# Design review: an antibody Fv against VraR

The target was the response regulator protein VraR from Chloroflexota.

Target sequence: MSGQQQVSKLTGRELEVLYLIARGWDNRQIAAYLHVEIRTVKYHTTNIYSKLGVKSRSEAIVWAWKHRITQDNR

Starting Fv, with its heavy (H:) and light (L:) chains each numbered sequentially: VH: QVQLQESGPGLVKPSETLSLTCTVSGGSISSLYWTWIRQPPGKGLEWIGYINDDGSTLYNPSLKSRVTISVDTSKSQFSLKLSSVTAADTAVYYCATNTNRLLPPGGVMDVWGHGTTVTVSS VL: DIQMTQSPSSVSASVGDRVTITCRASQGISDFLAWYQQKPGKAPKLLIYAANRLQSGVPSRFSGSGSGTDFTLTISSLQPEDFATYYCQQYRNRPITFGQGTKVEIK

Computed backbone of the complex, before any changes:
Amino acid sequence: MSGQQQVSKLTGRELEVLYLIARGWDNRQIAAYLHVEIRTVKYHTTNIYSKLGVKSRSEAIVWAWKHRITQDNR
Amino acid sequence: QVQLQESGPGLVKPSETLSLTCTVSGGSISSLYWTWIRQPPGKGLEWIGYINDDGSTLYNPSLKSRVTISVDTSKSQFSLKLSSVTAADTAVYYCATNTNRLLPPGGVMDVWGHGTTVTVSS
Amino acid sequence: DIQMTQSPSSVSASVGDRVTITCRASQGISDFLAWYQQKPGKAPKLLIYAANRLQSGVPSRFSGSGSGTDFTLTISSLQPEDFATYYCQQYRNRPITFGQGTKVEIK
């Protein structure tokens, strides 16, 4: 599954969470930024990992950087 | 390509509720952050808040008790209600969104409506 | 709230000039900074995000730099169509806040 196809499966909130994961933020920082509870962030990270086909936070970070999630669409 | 157009009454009386609609065309409303920003005459930009595709909202604390942002996906519209308006609420109101999933979501707006002027006057 | 302060408030320059606009955040925002251009009667247009990433379709004469609290927008060779007001915007914290604007006038 291509990176563009996998990104299209993410909700807007999941994409925002992935962006912040890629910037090195932990779940507490993300929860504070989004004004949600940490358990909500954990729910999103679980869904992100499943939709991207990755098994860990480290793999999600690598995936995001490799597919330029935090950069322009070129 | 997503296009946005604001609509609503241009004149609102003090103490009443300002109600605006943003109509979305050329794309789906369900996968993006939907933002309202305003600009008082001759002044800078003020972020009002957003609604995201899961229906959750976040509002500027300076306005939060008076603001409601909602979405109607069946009409491809999202709306702003601002209650108890005063002359200080006179501004051009913009709706805006992030259409490219590779751009910083929830923080950066790459598509804006044309803006609609709302004057609060008796 | 993070306050964003731009300088100068206005600049008058000739076609071909290099124009530099600065933006300072009241606290560190990493690279969570965007620049917008707004022409009279029009909505803002995104130029730069993540401090230095050029938005698609924006001419390469525009560039951004900086991190932390101090940021710069540069127009390397000013063109007549660059007459506008420029705003910086931080998105590190909510509420999102904008600088007060810098008006660029063509001599």

Every structure, and every verdict on whether binding rose, fell or held, was computed rather than measured.

## CDR-H1, CDR-H3 and their surroundings

Trial 1 combined H:Y33D, H:P105L and L:Y49R. H:Tyr33 had rested against Gly12, Arg13 and Glu16 of the target (whose residues carry no prefix), hydrogen-bonding to the last two. H:Pro105 had covered Leu15, Glu16 and Tyr19, while framework residue L:Tyr49 had grazed Gln71 and Asn73. Built from the starting design, which was the incumbent, this variant was predicted to be the weaker binder. Its placement on the target was uncertain. An aspartate facing Glu16 may have traded hydrogen bonds for repulsion, but its effect was not isolated.

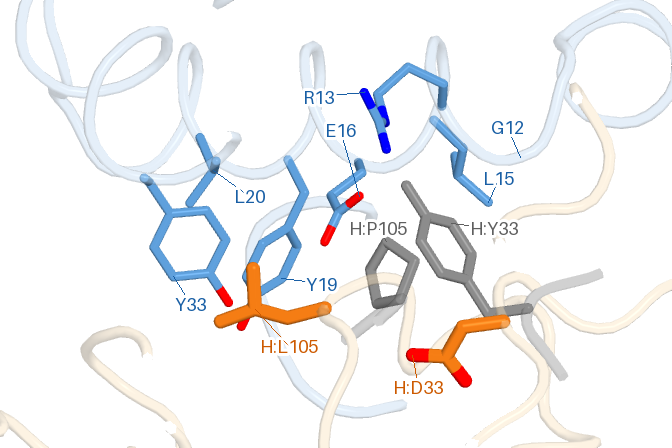
H:P105L and H:Y33D near Arg13, Glu16 and Tyr19, with old side chains in gray, new ones in orange and target residues in blue. These views use one predicted model apiece and draw its polar contacts as dashes; only those that persist from model to model count as bonds in the text.

Trial 2 made the single substitution H:R101K. The arginine had lain against Val7 and Leu15 and donated a hydrogen bond to the backbone of Leu10. Introducing lysine brought a decline in predicted binding, and its contacts could not be assigned reliably. Because the positive charge was retained, arginine's reach or its flat guanidinium group probably mattered.

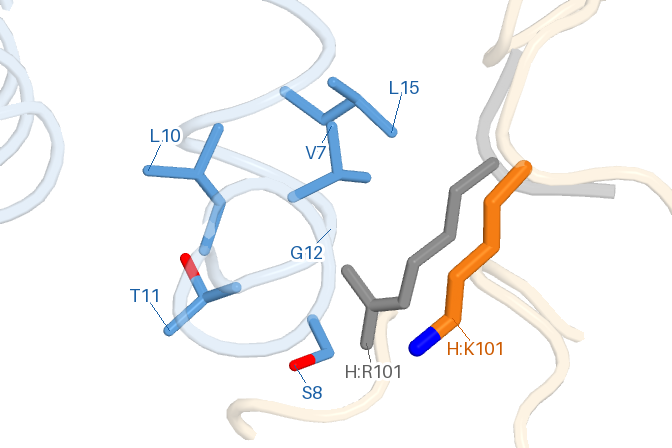
H:R101K beside the target's Val7, Leu10 and Leu15.

Trial 3 brought together H:N100I, H:P104L and L:R53Q. H:Asn100 had made no lasting contact, H:Pro104 had leaned on Tyr19, and L:Arg53 had just reached Gln71. Relative to the incumbent, the set greatly weakened the modelled association, leaving no dependable picture of the complex. Asparagine and proline often shape turns, so CDR-H3 may have changed conformation, although any of the substitutions could have been responsible.

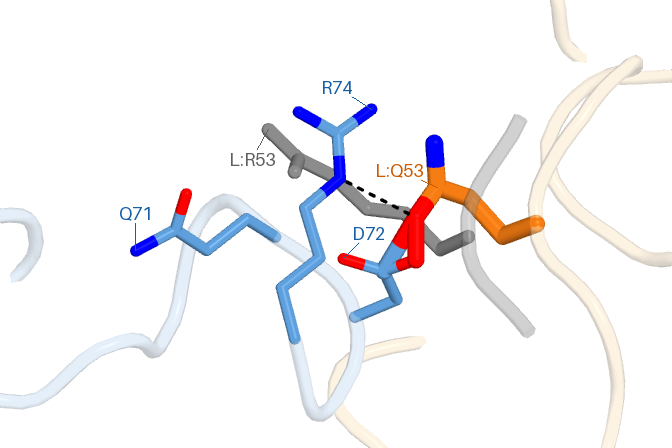
L:R53Q with the target's Gln71, Asp72 and Arg74.

## The light-chain rim near Gln71

Trial 4 tested L:Y49R alone, replacing the tyrosine that had brushed Gln71 and Asn73. The computed verdict was a severely impaired binder, with no trustworthy position on the target. Such faint contacts did not explain so large a loss; the ring may instead have supported neighbouring loops. The same substitution had accompanied a smaller decline in trial 1, suggesting that effects did not simply add.

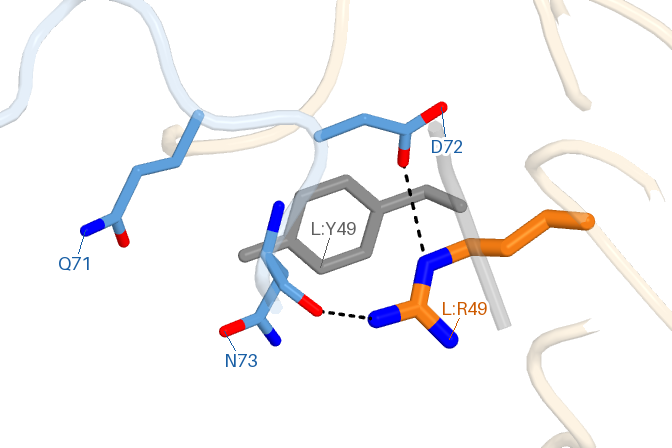
L:Y49R next to the target's Gln71, Asp72 and Asn73.

Trial 5 placed L:R53L in CDR-L2, where the arginine had made only glancing contact with Gln71. The variant was expected to bind more weakly than the incumbent. Where the leucine would sit remained unresolved. A hydrophobic side chain may have suited this polar rim poorly, though polar glutamine had also been part of a losing combination.

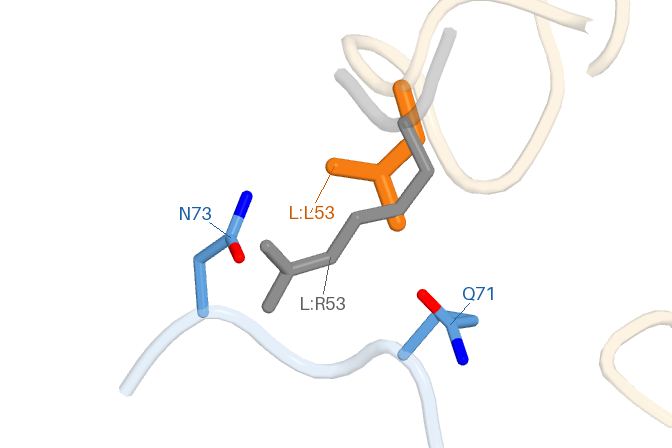
L:R53L near the target's Gln71 and Asn73.

## The aromatic contacts and adjoining loops

Trial 6 combined H:R101M, H:L102I and L:F32L. H:Arg101 had engaged Val7, Leu10 and Leu15, and H:Leu102 had touched Ile69. L:Phe32 had nestled among Tyr19, Leu20, Arg23 and Trp25. These substitutions produced a steep decline in predicted binding, and no clear binding mode emerged. Methionine could not reproduce arginine's hydrogen bond, and leucine offered less flat surface than phenylalanine. Either loss was a plausible cause.

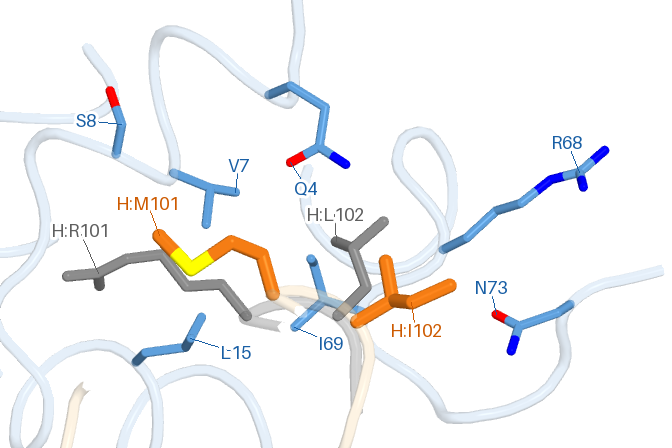
H:R101M and H:L102I among target residues including Val7, Leu15 and Ile69.

Trial 7 introduced H:Y33F, H:L102K and L:R92F. H:Tyr33 had hydrogen-bonded to Arg13 and Glu16, H:Leu102 had met Ile69, and L:Arg92 had lain along Trp25. Compared with the incumbent, the predicted association weakened. The new contacts were uncertain. Phenylalanine kept the ring at H:33 but lacked the hydrogen-bonding hydroxyl, a likely cost that could not be separated from the other changes.

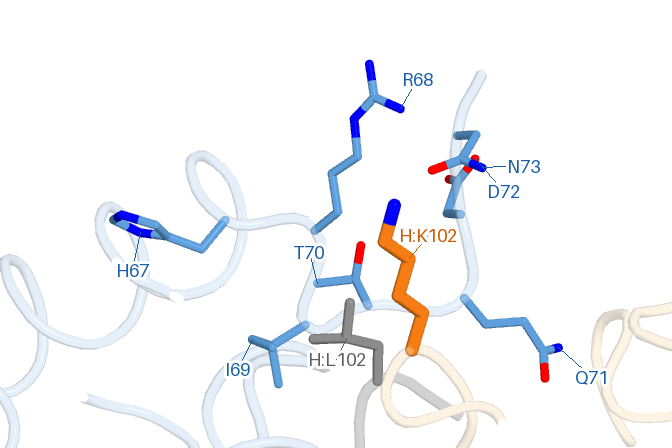
H:L102K beside the target stretch from His67 to Asn73.

Trial 8 made H:D54N in CDR-H2, where the aspartate had only skimmed Arg13. The prediction was a heavily impaired binder that could not be placed with confidence. Asparagine is close to aspartate in size but neutral, so a lost attraction to Arg13 was a reasonable inference. The marginal contact alone did not account for the size of the drop.

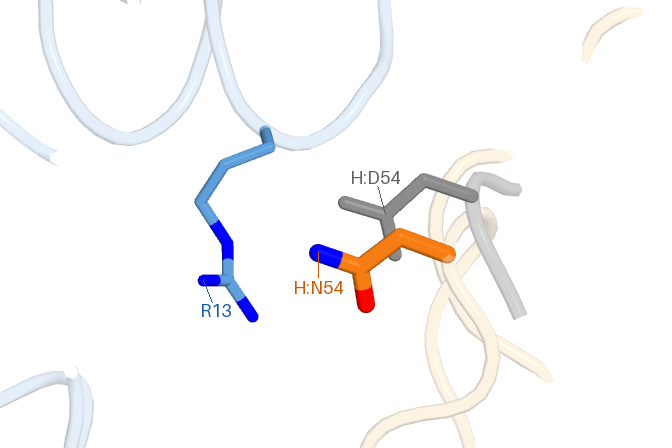
H:D54N and the target's Arg13.

Trial 9 paired H:P105V with L:R94W. The proline had sat against Leu15, Glu16 and Tyr19. The arginine had formed a salt bridge with Glu16, and had both pressed against and hydrogen-bonded to the target's Tyr33. This variant was modelled as a far weaker binder than the incumbent, and its geometry was unsettled. Tryptophan could not keep the salt bridge, which may have mattered in the starting arrangement, but valine's share was unknown.

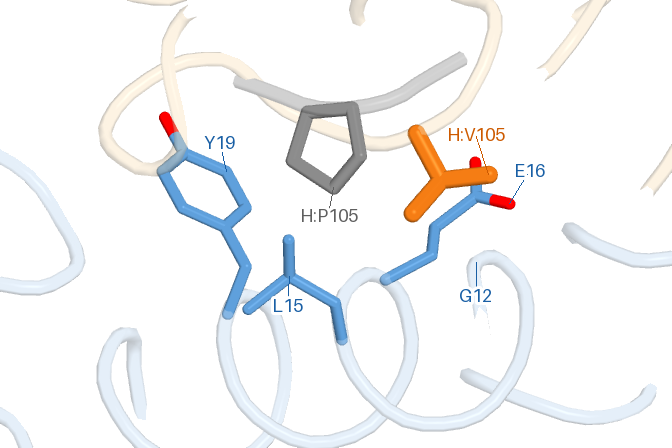
H:P105V near Leu15, Glu16 and Tyr19, with the variant superimposed on the earlier design's pose.

Trial 10 joined H:D54F to L:F32L, altering the aspartate at the fringe of Arg13 and the ring bordered by Tyr19, Leu20, Arg23 and Trp25. The result was a large fall in computed binding, without a reliable bound structure. Both positions had figured in earlier large losses, consistent with a need for the acid, the aromatic ring or both.

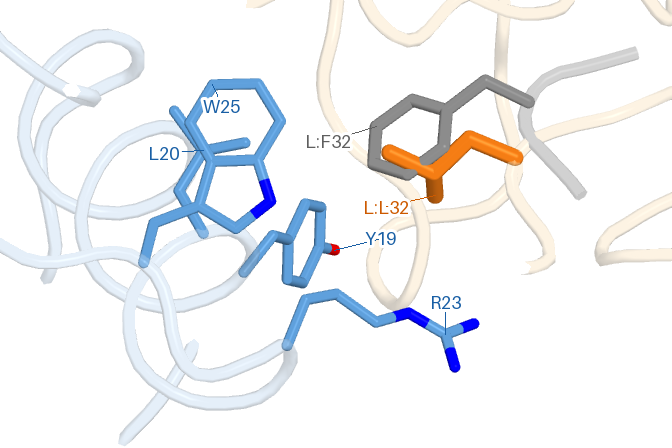
L:F32L amid the target's Tyr19, Leu20, Arg23 and Trp25.

## The polar contacts of CDR-H3 and CDR-L3

Trial 11 reversed a charge with H:R101E, at the residue that had contacted Val7, Leu15 and the Leu10 backbone. Against the incumbent, this sharply weakened the predicted association. No contacts could be established for the glutamate. Unlike arginine or lysine, its charged side chain could not donate a hydrogen bond, which may explain why it fared worse than H:R101K.

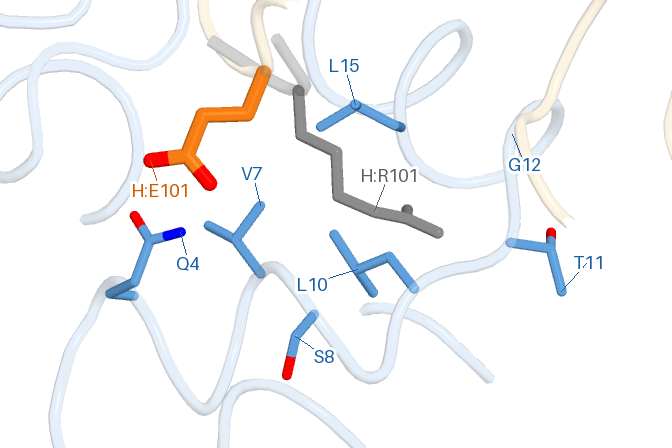
H:R101E near Val7, Leu10 and Leu15, with the variant overlaid on the earlier design's pose.

Trial 12 applied L:R92E and L:R94Y to CDR-L3. L:Arg92 had rested on Trp25, and L:Arg94 had linked the target's Glu16 and Tyr33. The variant was computed to be a greatly impaired binder, of doubtful orientation. Removing both positive charges and adding an acid probably made the loop a poorer partner for Glu16 and the electron-rich ring of Trp25.

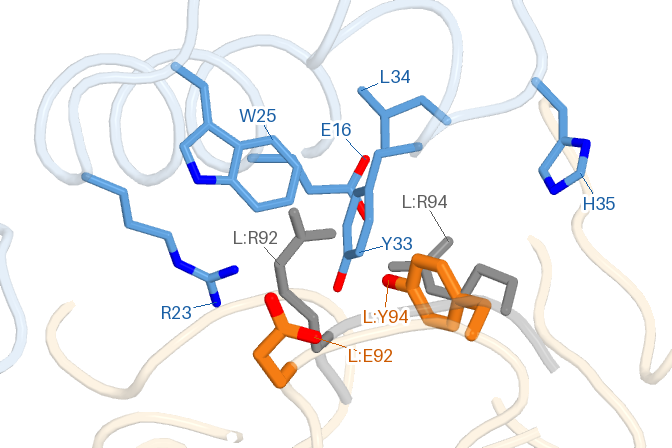
L:R94Y and L:R92E with target residues including Glu16, Trp25 and Tyr33.

Trial 13 combined H:P104G, L:R53G and L:Y91D. H:Pro104 had abutted Tyr19, L:Arg53 had grazed Gln71, and L:Tyr91 had hydrogen-bonded through its backbone to the target's Tyr33. Derived from the incumbent, still the starting design, the variant was predicted to be much the weaker binder. Its interface could not be defined. The glycines may have loosened their loops, and losing the L:Tyr91 ring may have displaced the backbone that made the bond.

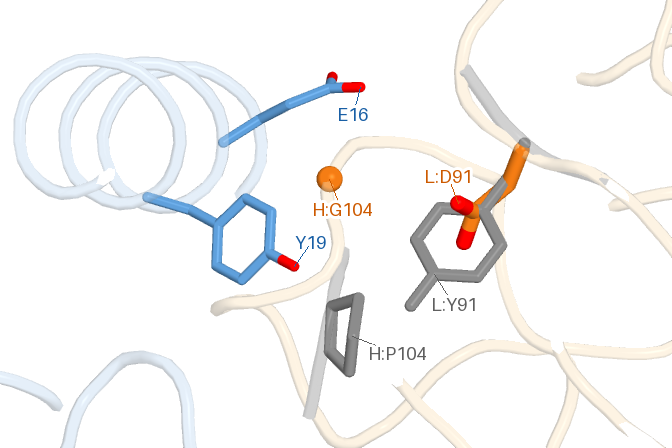
L:Y91D and H:P104G near Glu16 and Tyr19, with the variant placed on the earlier design's pose.

## The loops around Tyr19 and His35

Trial 14 made H:L103T in CDR-H3, where the leucine had held no consistent contact with the target. Introducing threonine gave a large improvement in predicted binding, and the variant became the incumbent. H:Thr103 itself only brushed Tyr19. Elsewhere, H:Ser31 gained a hydrogen bond to the Leu10 backbone, H:Arg101 lost its own bond there along with its Leu15 contact, and H:Asp53 left Thr11. The direct contact was too faint to explain the gain. A smaller, polar, beta-branched residue may have let the loop settle more favorably.

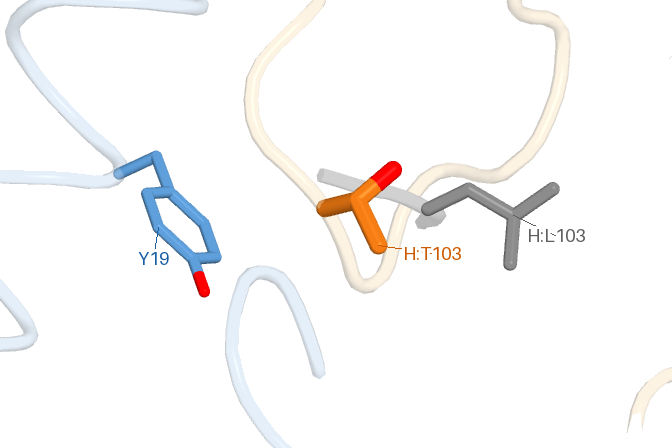
H:L103T beside Tyr19, with the previous binder superimposed on the new pose.

Trial 15 added H:N52K and H:P105V to that design. H:Asn52 had lightly touched Arg13, and H:Pro105 had by then been resting on Leu15 and Glu16. Relative to the incumbent, the pair strengthened the modelled association, and both were carried forward.

The Fv shifted on the target. H:Lys52 hydrogen-bonded to the Leu34 backbone, despite lying near the similarly charged Arg13, and H:Val105 met Tyr19 as H:Pro104 left it. H:Leu32 came against Gly12, Arg13 and Glu16, while H:Tyr33 lost Gly12 and the H:Ser31 bond disappeared. Lysine's reach and the repacking could each have helped. Valine had also appeared in the large loss of trial 9, so it could not be called favorable by itself.

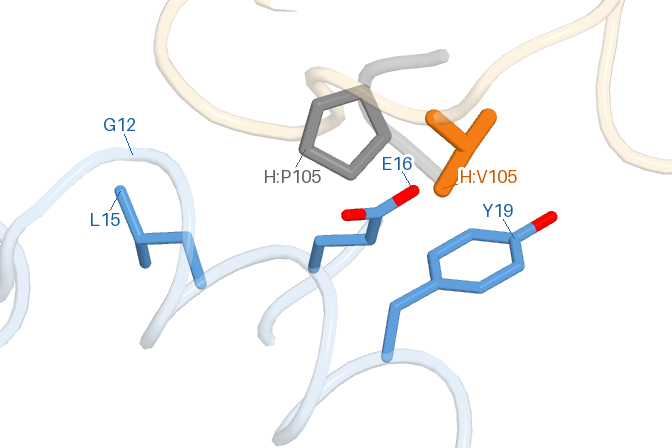
H:P105V with the target's Gly12, Leu15, Glu16 and Tyr19.

Trial 16 introduced H:L102K, L:Y49P and L:R94W. In the incumbent, H:Leu102 had only skirted Val7, Ile69 and Gln71, and L:Tyr49 had lacked a stable target contact. L:Arg94 had lain against the target's Tyr33 and bonded to its backbone. The computed verdict was an improved binder, and all three substitutions were kept.

L:Trp94 preserved both interactions with Tyr33 and extended onto His35. H:Lys102 grazed Tyr19 and Gln71, and L:Pro49 made no persistent contact. H:Pro104 regained Tyr19, while H:Leu32 lost Glu16. The broad indole was a plausible contributor, though it was not tested alone. Unlike in trial 9, the arginine it replaced no longer had a salt bridge with Glu16 to lose.

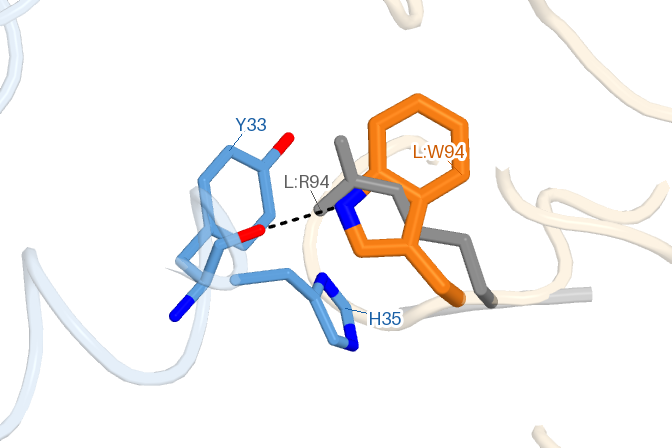
L:R94W beside the target's Tyr33 and His35.

## The interface as a whole

The best design came from trial 16 and carried H:N52K, H:L102K, H:L103T, H:P105V, L:Y49P and L:R94W. It was predicted to bind far better than the start, and its interface was modelled with confidence.

Final sequence: VH: QVQLQESGPGLVKPSETLSLTCTVSGGSISSLYWTWIRQPPGKGLEWIGYIKDDGSTLYNPSLKSRVTISVDTSKSQFSLKLSSVTAADTAVYYCATNTNRKTPVGGVMDVWGHGTTVTVSS VL: DIQMTQSPSSVSASVGDRVTITCRASQGISDFLAWYQQKPGKAPKLLIPAANRLQSGVPSRFSGSGSGTDFTLTISSLQPEDFATYYCQQYRNWPITFGQGTKVEIK

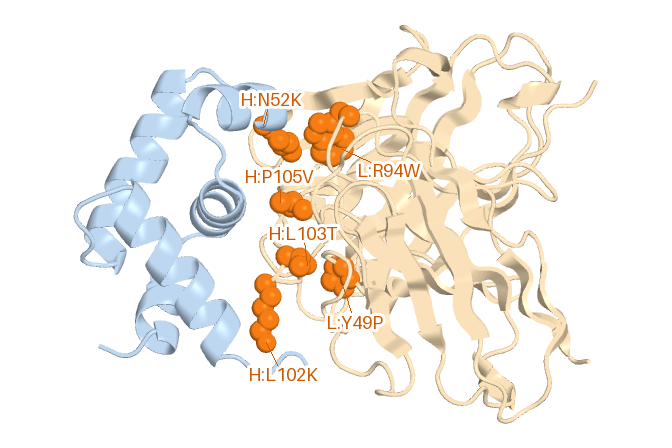
The final complex, with the target in pale blue, the binder in pale orange and side chains that differ from the start as orange spheres.

The predictions favored aromatic and compact side chains over the target's Tyr19 face. L:Phe32 covered Tyr19, Leu20, Arg23 and Trp25, while H:Thr103, H:Pro104 and H:Val105 gathered around Tyr19. L:Tyr91 hydrogen-bonded to the target's Tyr19 and Tyr33. Hydrophobic bulk suited the flanks, with L:Trp94 and H:Leu58 on His35 and H:Leu32 on Gly12 and Arg13.

Around that packing, they favored matched polar partners: the H:Tyr33 hydroxyl for Arg13 and Glu16, H:Asp53 for a salt bridge with Arg13, and L:Asp31 for one with Arg23. Long hydrogen-bond donors reached the target's backbone, H:Arg101 at Val7 and H:Lys52 at Leu34, and L:Arg92 lay along Trp25.

In the starting design, the predictions argued against lysine or glutamate at H:101, neutralizing H:Asp54, arginine at L:49 and leucine at L:53, so faint contact was no sign that a position was free to change. H:L103T was the only substitution that helped when tested alone. H:P105V, H:L102K and L:R94W each appeared in both losing and winning combinations, and the predictions favored them only in designs that already had threonine at H:103.